Student: Let's work through a computational design run on one target, ribosome hibernation promoting factor from Bacillota.
Target sequence: MTTKIITKKFTLTDDVKARLQKKLKKLDKFFPSDTEAVVTLESQRTGERVEITIHRNGSIFRAEEADKDYMCALDKAVDAIERQIRKNRTRLAKKIYMQKDFFTQEEFSEAEEEFKISKVKKFNIIPMNVEEAILQMNLLSHNFFLFRNAESGELNVVYKRKENDYGIIEPTE
The binder is a small two-helix protein, and this is the first template.
Starting binder sequence: SDEEERERLFIQRVQYLLRIMNRIARRIEELERRGGEESENEIEFLRFIFEFPQELIQIPVAEEQRRQQ

Computed backbone of the complex, before any changes:
């Protein structure tokens, strides 16, 4: 993302600009590369104030923090923005998974625009057979384990029953 | 019995979540074959929402760990 810096009674040096850009880099993974962050730096008698505003597809992510040191205020503001992003993603995920409706095209398109990201990794769940999945579950000390079944190509869950007994759950429909 | 009912509800919840997760996985595979920047953006979002049901499936493990503390 790109950064626009606004100052109020605050001297903007190249060193300050470089430090701001480095701290804001933590947020790059949440926004498209063409996103603009507006950062306001203000010197006050009681300390230094930092405000970050990011607009994304009609949503506004904004934090305002103050501290004796502008870098501490910036750290708090970045952390606050990150928390807002994660809460928003969790809310959207709950909407999709907690309702009986499967993806609608409209919900999917809206969610996709909200989370456009500058870096992509390939999606992999390594196929394994049921016996291997049970071994992995036991090694992790888990009571259940999600895996891709090598025989069906579908995601399954193995779980512990009583007394070293195991069950498998396959998708329906 | 109470244990059989709890197991039945667990199975039903997991089956529901597996249905959704398998549709997401199939969509990701389709997008990977298609390629392109738009497909890559959709894949990244789908990976994010794919991980949410894993938290719901893990609830029984978290409850047991909490009791041991």
């Amino acid at each position: 993302m790109t950064t626009k810096i606004i100052t109020k009674k605050f001297t903007l040096t190249d060193d300050v600009k470089a430090r701001l850009q480095k701290k804001l880099k933590k947020l790059d993974k949440f926004f498209p590369s063409d996103t603009e962050a507006v950062v306001t730096l203000e010197s006050q008698r009681t300390g230094e104030r930092v405000e970050i505003t990011i607009h994304r597809n009609g949503s506004i992510f904004r934090a305002e923090e103050a501290d004796k040191d502008y870098m501490c205020a910036l750290d708090k503001a970045v952390d606050a923005i990150e928390r807002q992003i994660r809460k928003n993603r969790t809310r959207l995920a709950k909407k999709i998974y907690m309702q009986k409706d499967f993806f609608t095209q409209e919900e999917f398109s809206e969610a996709e625009e909200e989370f456009k990201i500058s870096k992509v990794k390939k999606f992999n769940i390594i196929p394994m057979n049921v016996e291997e999945a049970i071994l992995q579950m036991n090694l992790l000390s888990h009571n259940f384990f999600l895996f891709r079944n090598a025989e069906s190509g579908e995601l399954n869950v193995v779980y512990k029953r009583k007394e070293n007994d195991y069950g498998i759950i396959e998708p329906t429909e | 019995s109470d244990e059989e009912e709890r197991e039945r509800l667990f199975i039903q919840r997991v089956q529901y979540l597996l249905r959704i997760m398998n549709r997401i996985a199939r969509r990701i595979e389709e997008l990977e074959r298609r390629g392109g920047e738009e497909s890559e953006n959709e894949i990244e979002f789908l990976r994010f929402i794919f991980e949410f049901p894993q938290e719901l499936i893990q609830i029984p493990v978290a409850e047991e760990q909490r009791r041991q503390q």
Where does it sit?

Tutor: On the target, the site combines strand residues such as Phe144, Leu146, Leu155, Val157 and Tyr159, helix residues such as Arg89, Thr90, Ile96 and Tyr97, and loop residues such as Phe102, Lys121, Phe123 and Ile169. The binder's first helix lays Phe10, Ile11, Val14 and Leu18 against the Tyr159, Val157 and Ile169 region. Its second helix brings Phe50 to Phe123 and Leu155, and Ile57 and Val61 to Phe144. Charged pairs sit around this, such as binder Glu29 with target Arg148. Structures and binding outcomes alike are computed here, not measured.

Student: The first variant is N41V with E42F, both on the second helix. How would you characterise its binding?

Tutor: Severely impaired, by prediction, so the template stays. In the template, Asn41 only grazes target Glu112, while Glu42 lies against target Phe108. The variant yields no complex the model trusts, so its new contacts can't be read. Two nonpolar side chains near Phe108 might have looked promising, and the old contacts don't explain so large a loss.

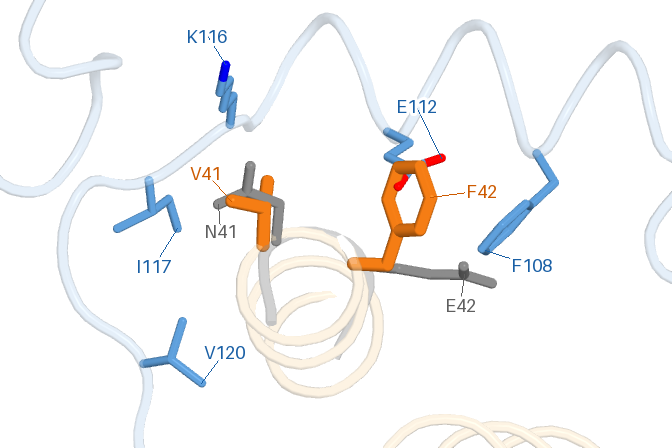
N41V and E42F, with the variant laid onto the earlier pose, near target Phe108, Glu112, Lys116, Ile117 and Val120; old side chains are gray, new ones orange and target residues blue. In every panel, a dashed line is a polar contact in that particular model; a bond that most other predictions lack is treated as absent in the text.

Student: Next, R47Q and F52E, also on the second helix. Is this variant a stronger binder?

Tutor: No, it is predicted to bind about as well, and the template is kept. Arg47 hydrogen-bonds to the backbone of target Lys121 and Lys122 and also touches Phe123; Gln47 keeps only Phe123. Phe52 packs against target Thr90, Ala93, Lys94 and Tyr97, whereas Glu52 holds no steady contact. The pose shifts, and Glu42, Phe45 and Leu46 lose contacts too. Why these losses cost so little isn't clear from the contacts.

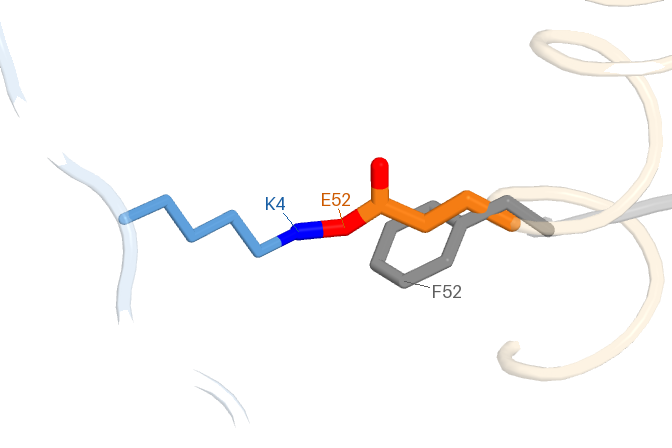
F52E, with the old binder laid onto the new pose, and target Lys4.

Student: I only have budget for variants that improve binding. Does L18M with E32L, on the first helix, qualify?

Tutor: It doesn't; predicted binding drops sharply, and the template stands. Leu18 is buried among target Leu155, Asn156, Val157, Ile169, Glu170 and Pro171, while Glu32 merely brushes Phe123. No reliable pose emerges for the variant. Methionine is also nonpolar, but it is longer and more flexible, so it may fill this crowded spot less well. The pairing leaves the share of blame open.

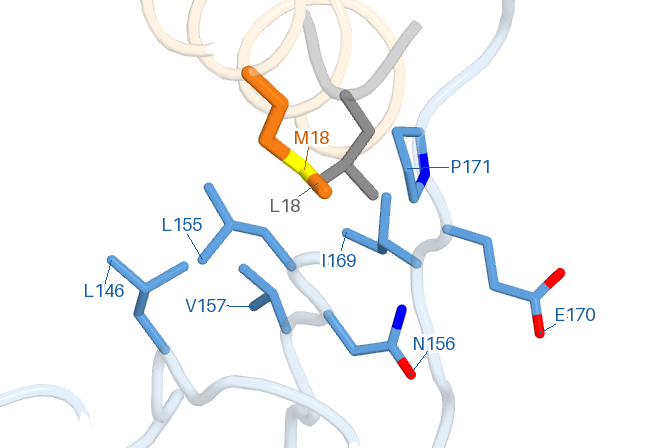
L18M beside target Leu146, Leu155, Asn156, Val157, Ile169, Glu170 and Pro171.

Student: What is the net effect of I11N on the first helix plus I57R on the second?

Tutor: A large net loss in predicted binding, so neither is carried forward. Ile11 packs on target Tyr159 and Ile169, and Ile57 on target Phe144. Both are nonpolar contacts, and the variant has no dependable pose. A likely reason is that a polar amide and a positive charge suit such surroundings poorly, though the two substitutions can't be separated.

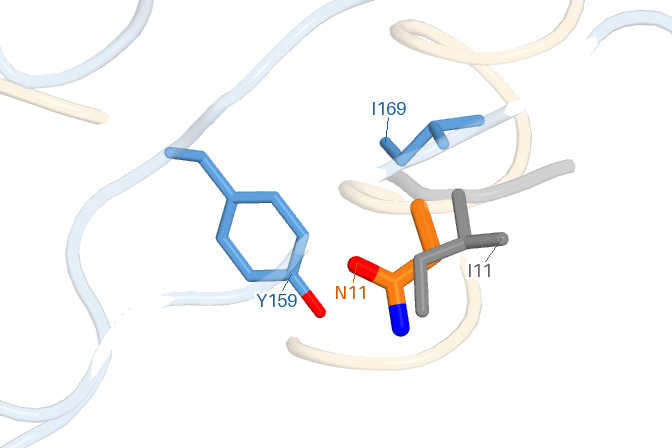
I11N, with the variant laid onto the earlier pose, beside target Tyr159 and Ile169.

Student: Would L18M combined with F48E, on the second helix, bind less well than the template?

Tutor: Yes, far less well by prediction, and the template remains. Leu18 has the same crowded surroundings as before, and Phe48 lies against target Arg89. Glutamate could in principle pair with that arginine, but the model finds no convincing complex in which to see it. L18M has now appeared in two poor variants with different partners, which makes it a suspect without proving its guilt.

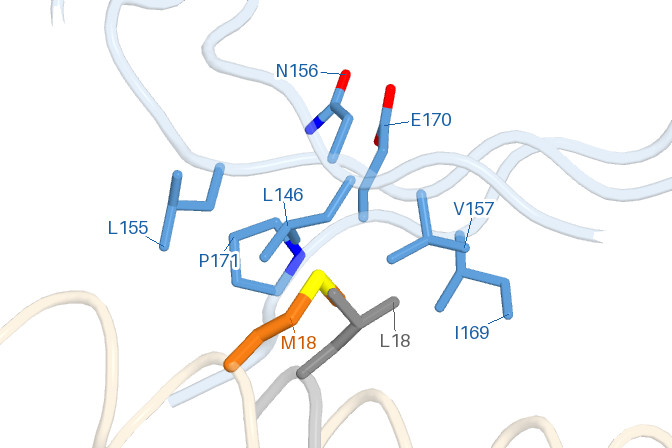
L18M, from the variant that also carries F48E, near target Leu146, Leu155, Asn156, Val157, Ile169, Glu170 and Pro171.

Student: Now F10A and L18Y, both on the first helix. How would you characterise the outcome?

Tutor: Strongly impaired binding, as predicted, so the template is unchanged. Phe10 packs on target Tyr159 and Ile169, and alanine is too small to offer the same surface. Tyr18 puts a bulkier, partly polar ring where leucine was enclosed. Either change could plausibly hurt, and the variant has no trustworthy pose to tell them apart.

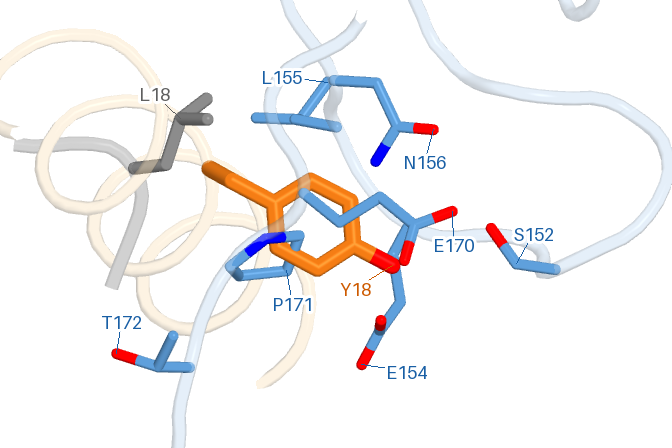
L18Y, with the variant laid onto the earlier pose, near target Ser152, Glu154, Leu155, Asn156, Glu170, Pro171 and Thr172.

Student: On the second helix, Q54Y and Q58A. Is this variant a stronger binder?

Tutor: Yes, it is predicted to be stronger, and both substitutions enter the template. Gln54 touches target Leu146, while Tyr54 lies against Phe144; position 58 stays on Phe144 even as alanine. The pose shifts, and binder Arg13 gains a hydrogen bond to the backbone of Phe102 and contact with Phe103. Ile11, Ile24 and Glu42 each lose a contact. An aromatic ring beside Phe144 probably helps, but Ala58 may share the credit.

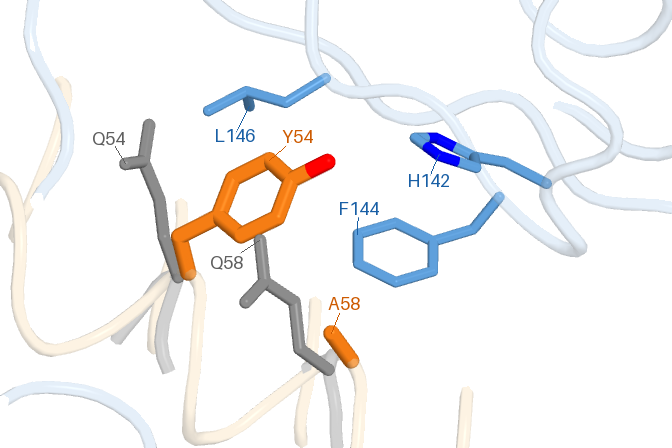
Q54Y and Q58A near target His142, Phe144 and Leu146.

Student: With Tyr54 and Ala58 in place, does E51D with F52Y qualify for my improvements-only budget?

Tutor: It doesn't; predicted binding is flat, and the template stays. In this template Glu51 packs on target Phe115, and the shorter Asp51 only skims it. Phe52 touches Thr90, Ala93, Phe108, Glu112 and Phe115; Tyr52 turns up on Ala93 and Tyr97 instead. A hydrogen bond from binder Glu37 to Ser33 also goes. The contacts are rearranged, yet the forecast hardly moves.

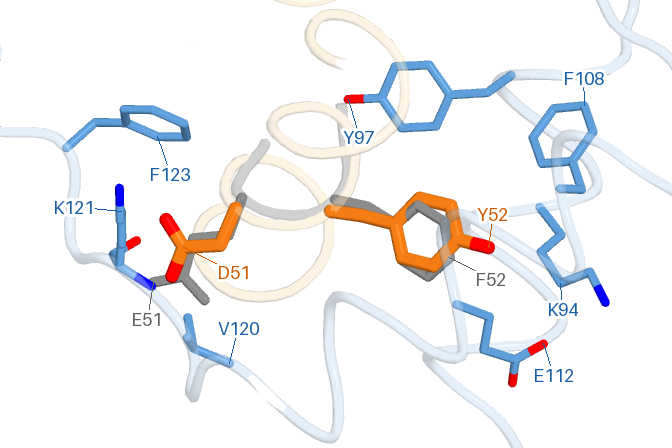
F52Y and E51D near target Lys94, Tyr97, Phe108, Glu112, Val120, Lys121 and Phe123.

Student: What is the net effect of Y54F with A58I?

Tutor: A plain net loss in predicted binding; Tyr54 and Ala58 are retained. Phe54 actually touches more, reaching target Leu146 and Val157 as well as Phe144. Ile58, however, only grazes Phe144, and binder Gln15 loses its hydrogen bond to the backbone of Glu170. Perhaps isoleucine is too bulky where alanine fits, but the variant doesn't isolate that.

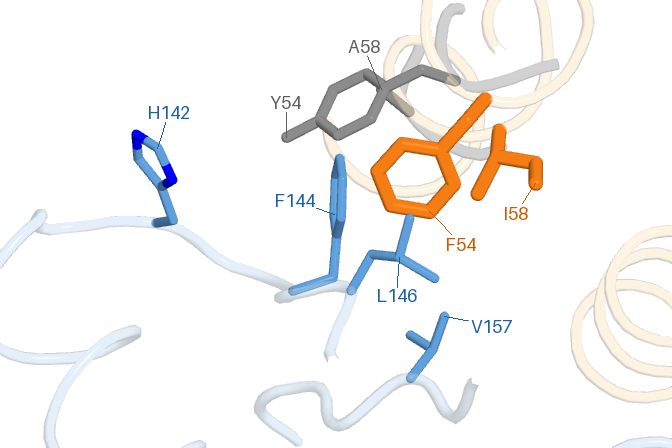
Y54F and A58I near target His142, Phe144, Leu146 and Val157.

Student: Would E3I with L18H, on the first helix, bind less well than the template?

Tutor: Yes, much less well by prediction, so both are dropped. Glu3 forms a salt bridge with target Lys162, which isoleucine cannot make. Leu18 is still packed among Leu155, Asn156, Val157, Ile169 and Pro171, and histidine is more polar than that setting seems to favor. No believable pose is left to divide the damage.

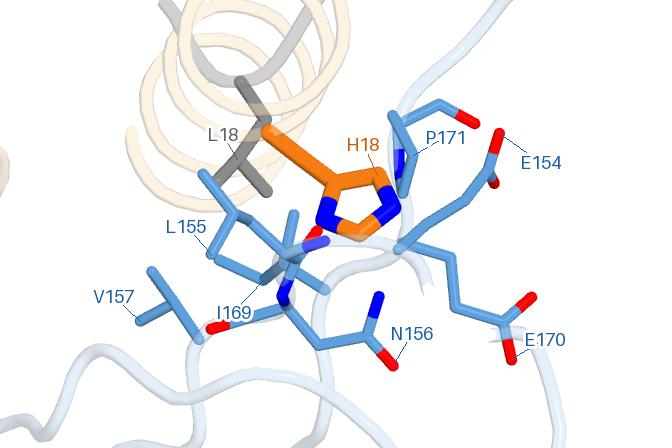
L18H, with the variant laid onto the earlier pose, near target Glu154, Leu155, Asn156, Val157, Ile169, Glu170 and Pro171.

Student: Back to the second helix for F52R and P60L. How would you characterise binding?

Tutor: Improved, according to the prediction, and both join the template. That is surprising locally: Phe52 gives up its packing, Arg52 only brushes target Thr90, and position 60 has no steady contact before or after. Elsewhere, Phe50 gains Leu146, Ile57 gains Val157 and Val61 gains Tyr159, while Glu7, Tyr16 and Phe48 each lose a contact. Those added nonpolar contacts may underlie the gain, but neither substitution can claim it alone.

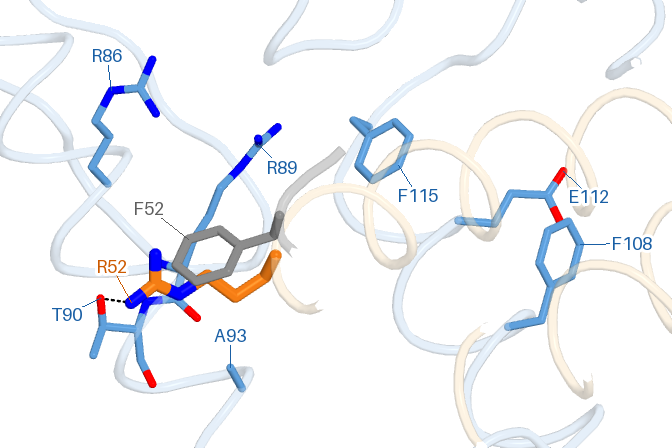
F52R near target Arg86, Arg89, Thr90, Ala93, Phe108, Glu112 and Phe115.

Student: From that template, E29Q on the first helix and E55N on the second. Is the variant a stronger binder?

Tutor: No, it is expected to bind about as well, and the template holds. Glu29 makes a salt bridge with target Arg148; uncharged Gln29 can only brush it. Asn55 skims Ala111, Glu114 and Phe115, where Glu55 had no steady contact. Tyr16, Glu51 and Leu56 pick up contacts elsewhere, which may offset the lost charge pairing.

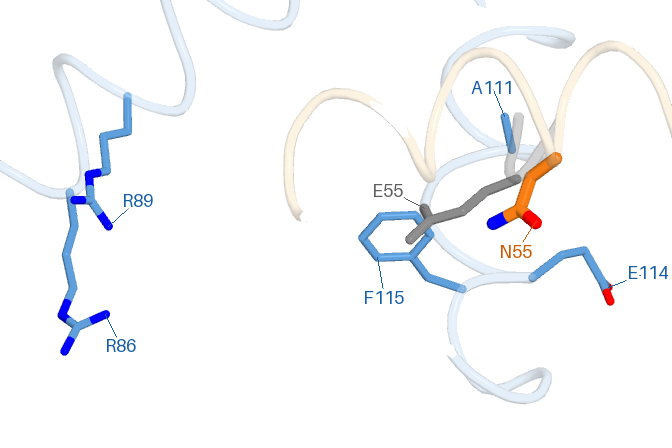
E55N, from the variant with E29Q, near target Arg86, Arg89, Ala111, Glu114 and Phe115.

Student: Does A25Y, on the first helix, with E55N qualify as an improvement?

Tutor: It doesn't; predicted binding is flat, so the template is kept. Ala25 barely reaches the target, whereas Tyr25 hydrogen-bonds to the backbone of Ile125 and packs on Ile125, Arg148 and Leu155. Asn55 hydrogen-bonds to the backbone of Ala111. Yet the pose shifts, and Val61 leaves Tyr159. Visible new contacts are no guarantee of a better forecast.

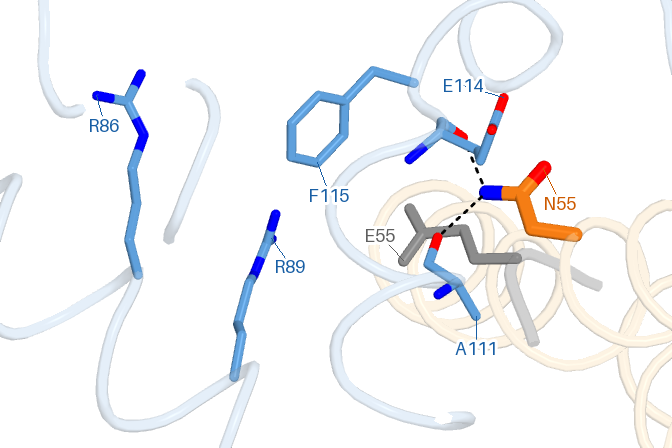
E55N, from the variant with A25Y, near target Arg86, Arg89, Ala111, Glu114 and Phe115.

Student: What is the net effect of R27N on the first helix and R47K on the second?

Tutor: No net effect is predicted, and neither is adopted. Position 27 has no steady contact with either residue. Arg47 hydrogen-bonds to the backbone of target Lys121 and packs on Lys121, Lys122 and Phe123; Lys47 keeps the positive charge but only the Phe123 contact. Binder Gln68 gains a hydrogen bond to the backbone of Lys162, which might compensate.

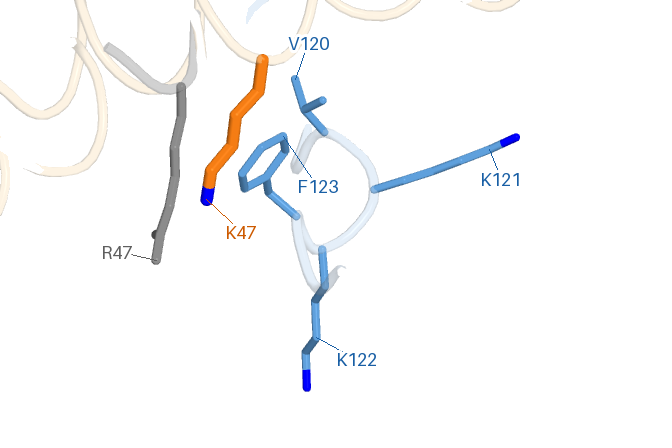
R47K near target Val120, Lys121, Lys122 and Phe123.

Student: Would R23W, on the first helix, with Q65T, on the second, bind less well?

Tutor: No, about as well by prediction, and the template carries on. Neither Arg23 nor Trp23 has a steady target contact. Gln65 hydrogen-bonds to Asn143 and to the backbone of Asn143 and Lys160, while the shorter Thr65 just grazes Asn143. New hydrogen bonds from Glu7, Arg19 and Arg52 may balance that loss.

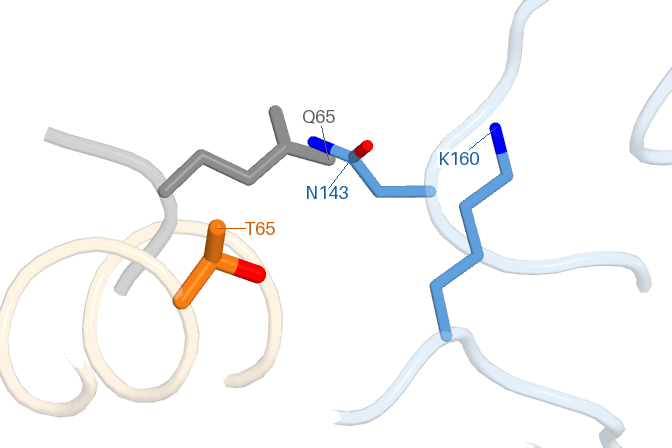
Q65T near target Asn143 and Lys160.

Student: Now N41S and R47Q, on the second helix. How would you characterise the change?

Tutor: Predicted binding is essentially unchanged, so the template stays. Position 41 makes no steady contact as asparagine, and Ser41 barely nears target Arg56. Gln47 loses the hydrogen bond to the backbone of Lys121 but still packs on Lys122 and Phe123. The pose shifts and Phe48 leaves Arg89, without a clear penalty.

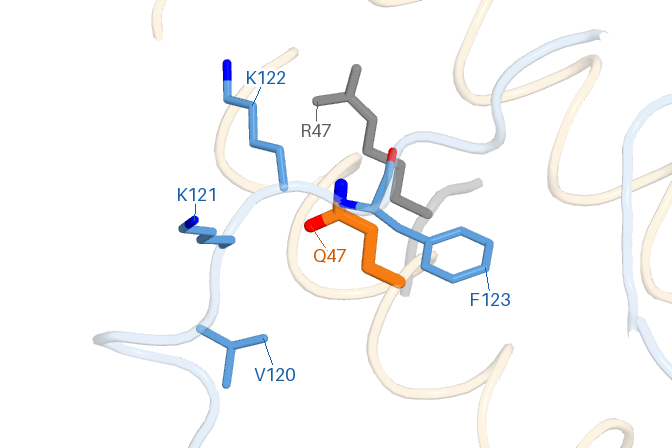
R47Q near target Val120, Lys121, Lys122 and Phe123.

Student: Is E40L with F50I, also on the second helix, a stronger binder?

Tutor: No, the model expects it to bind about as well, and the template remains. Position 40 has no steady contact either way. Phe50 packs on target Phe123, Leu146 and Leu155; the smaller Ile50 keeps only Phe123. Tyr16 and Phe48 gain contacts as the pose shifts, while Val61 and Gln65 lose some. Isoleucine is still nonpolar, which may be why the site tolerates it.

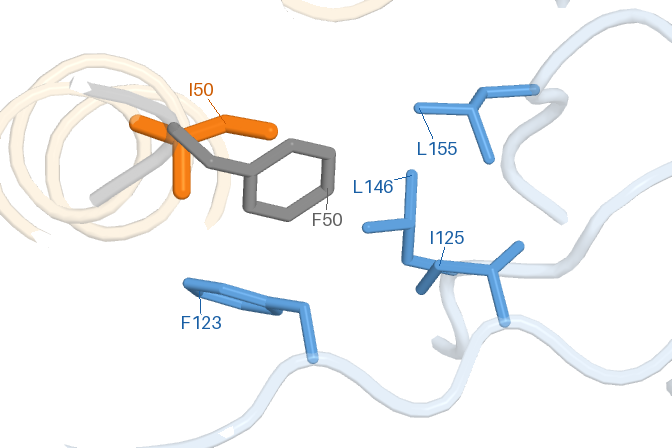
F50I near target Phe123, Ile125, Leu146 and Leu155.

Student: Last, does A25Y with R52E qualify?

Tutor: It doesn't; predicted binding is flat, and the template is final. Tyr25 again packs on Ile125, Arg148 and Leu155. Glu52 forms a salt bridge with target Arg89 and a hydrogen bond to Thr90, more than Arg52 manages. The pose shifts, and these local gains don't translate into a better forecast.

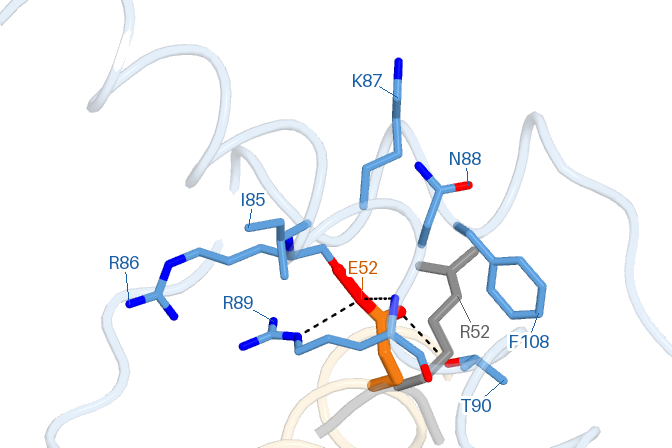
R52E near target Ile85, Arg86, Lys87, Asn88, Arg89, Thr90 and Phe108.

Student: So which design comes out on top?

Tutor: The one carrying Q54Y, Q58A, F52R and P60L, predicted to bind far better than the start.
Final binder sequence: SDEEERERLFIQRVQYLLRIMNRIARRIEELERRGGEESENEIEFLRFIFERPYELIAILVAEEQRRQQ

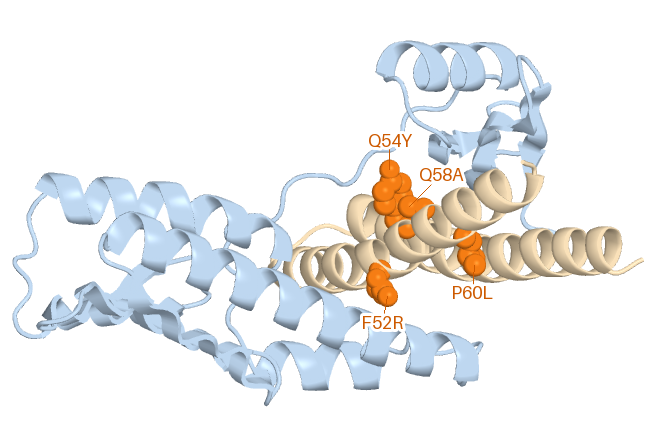
The whole final complex, with the target pale blue, the binder pale orange and the side chains that differ from the start shown as orange spheres.

Student: What does this target want from a binder?

Tutor: The predictions favor a nonpolar first-helix face: Phe10, Ile11, Val14 and Leu18 against target Tyr159, Val157, Ile169 and Leu155. Keep leucine at 18. Methionine, tyrosine and histidine all accompany large predicted losses, though never as lone substitutions. Avoid putting polar or charged groups at 11 and 57 together; which one does the harm is unresolved.

On the second helix, the predictions favor an aromatic residue at 54 and a small one at 58, near Phe144, with nonpolar Ile57 and Val61 alongside. Tyr54 with Ala58 does better than either the original glutamines or Phe54 with Ile58, but only as a pair. Position 50 accepts phenylalanine or isoleucine.

The rim is more forgiving. Position 47 tolerates arginine, lysine or glutamine, and Glu29 can become glutamine, at least in the combinations tried. Position 52 doesn't need an aromatic: arginine arrives with a gain, shared with Leu60, and glutamate later holds level. Finally, don't chase contacts for their own sake, since Tyr25 adds several without improving the forecast.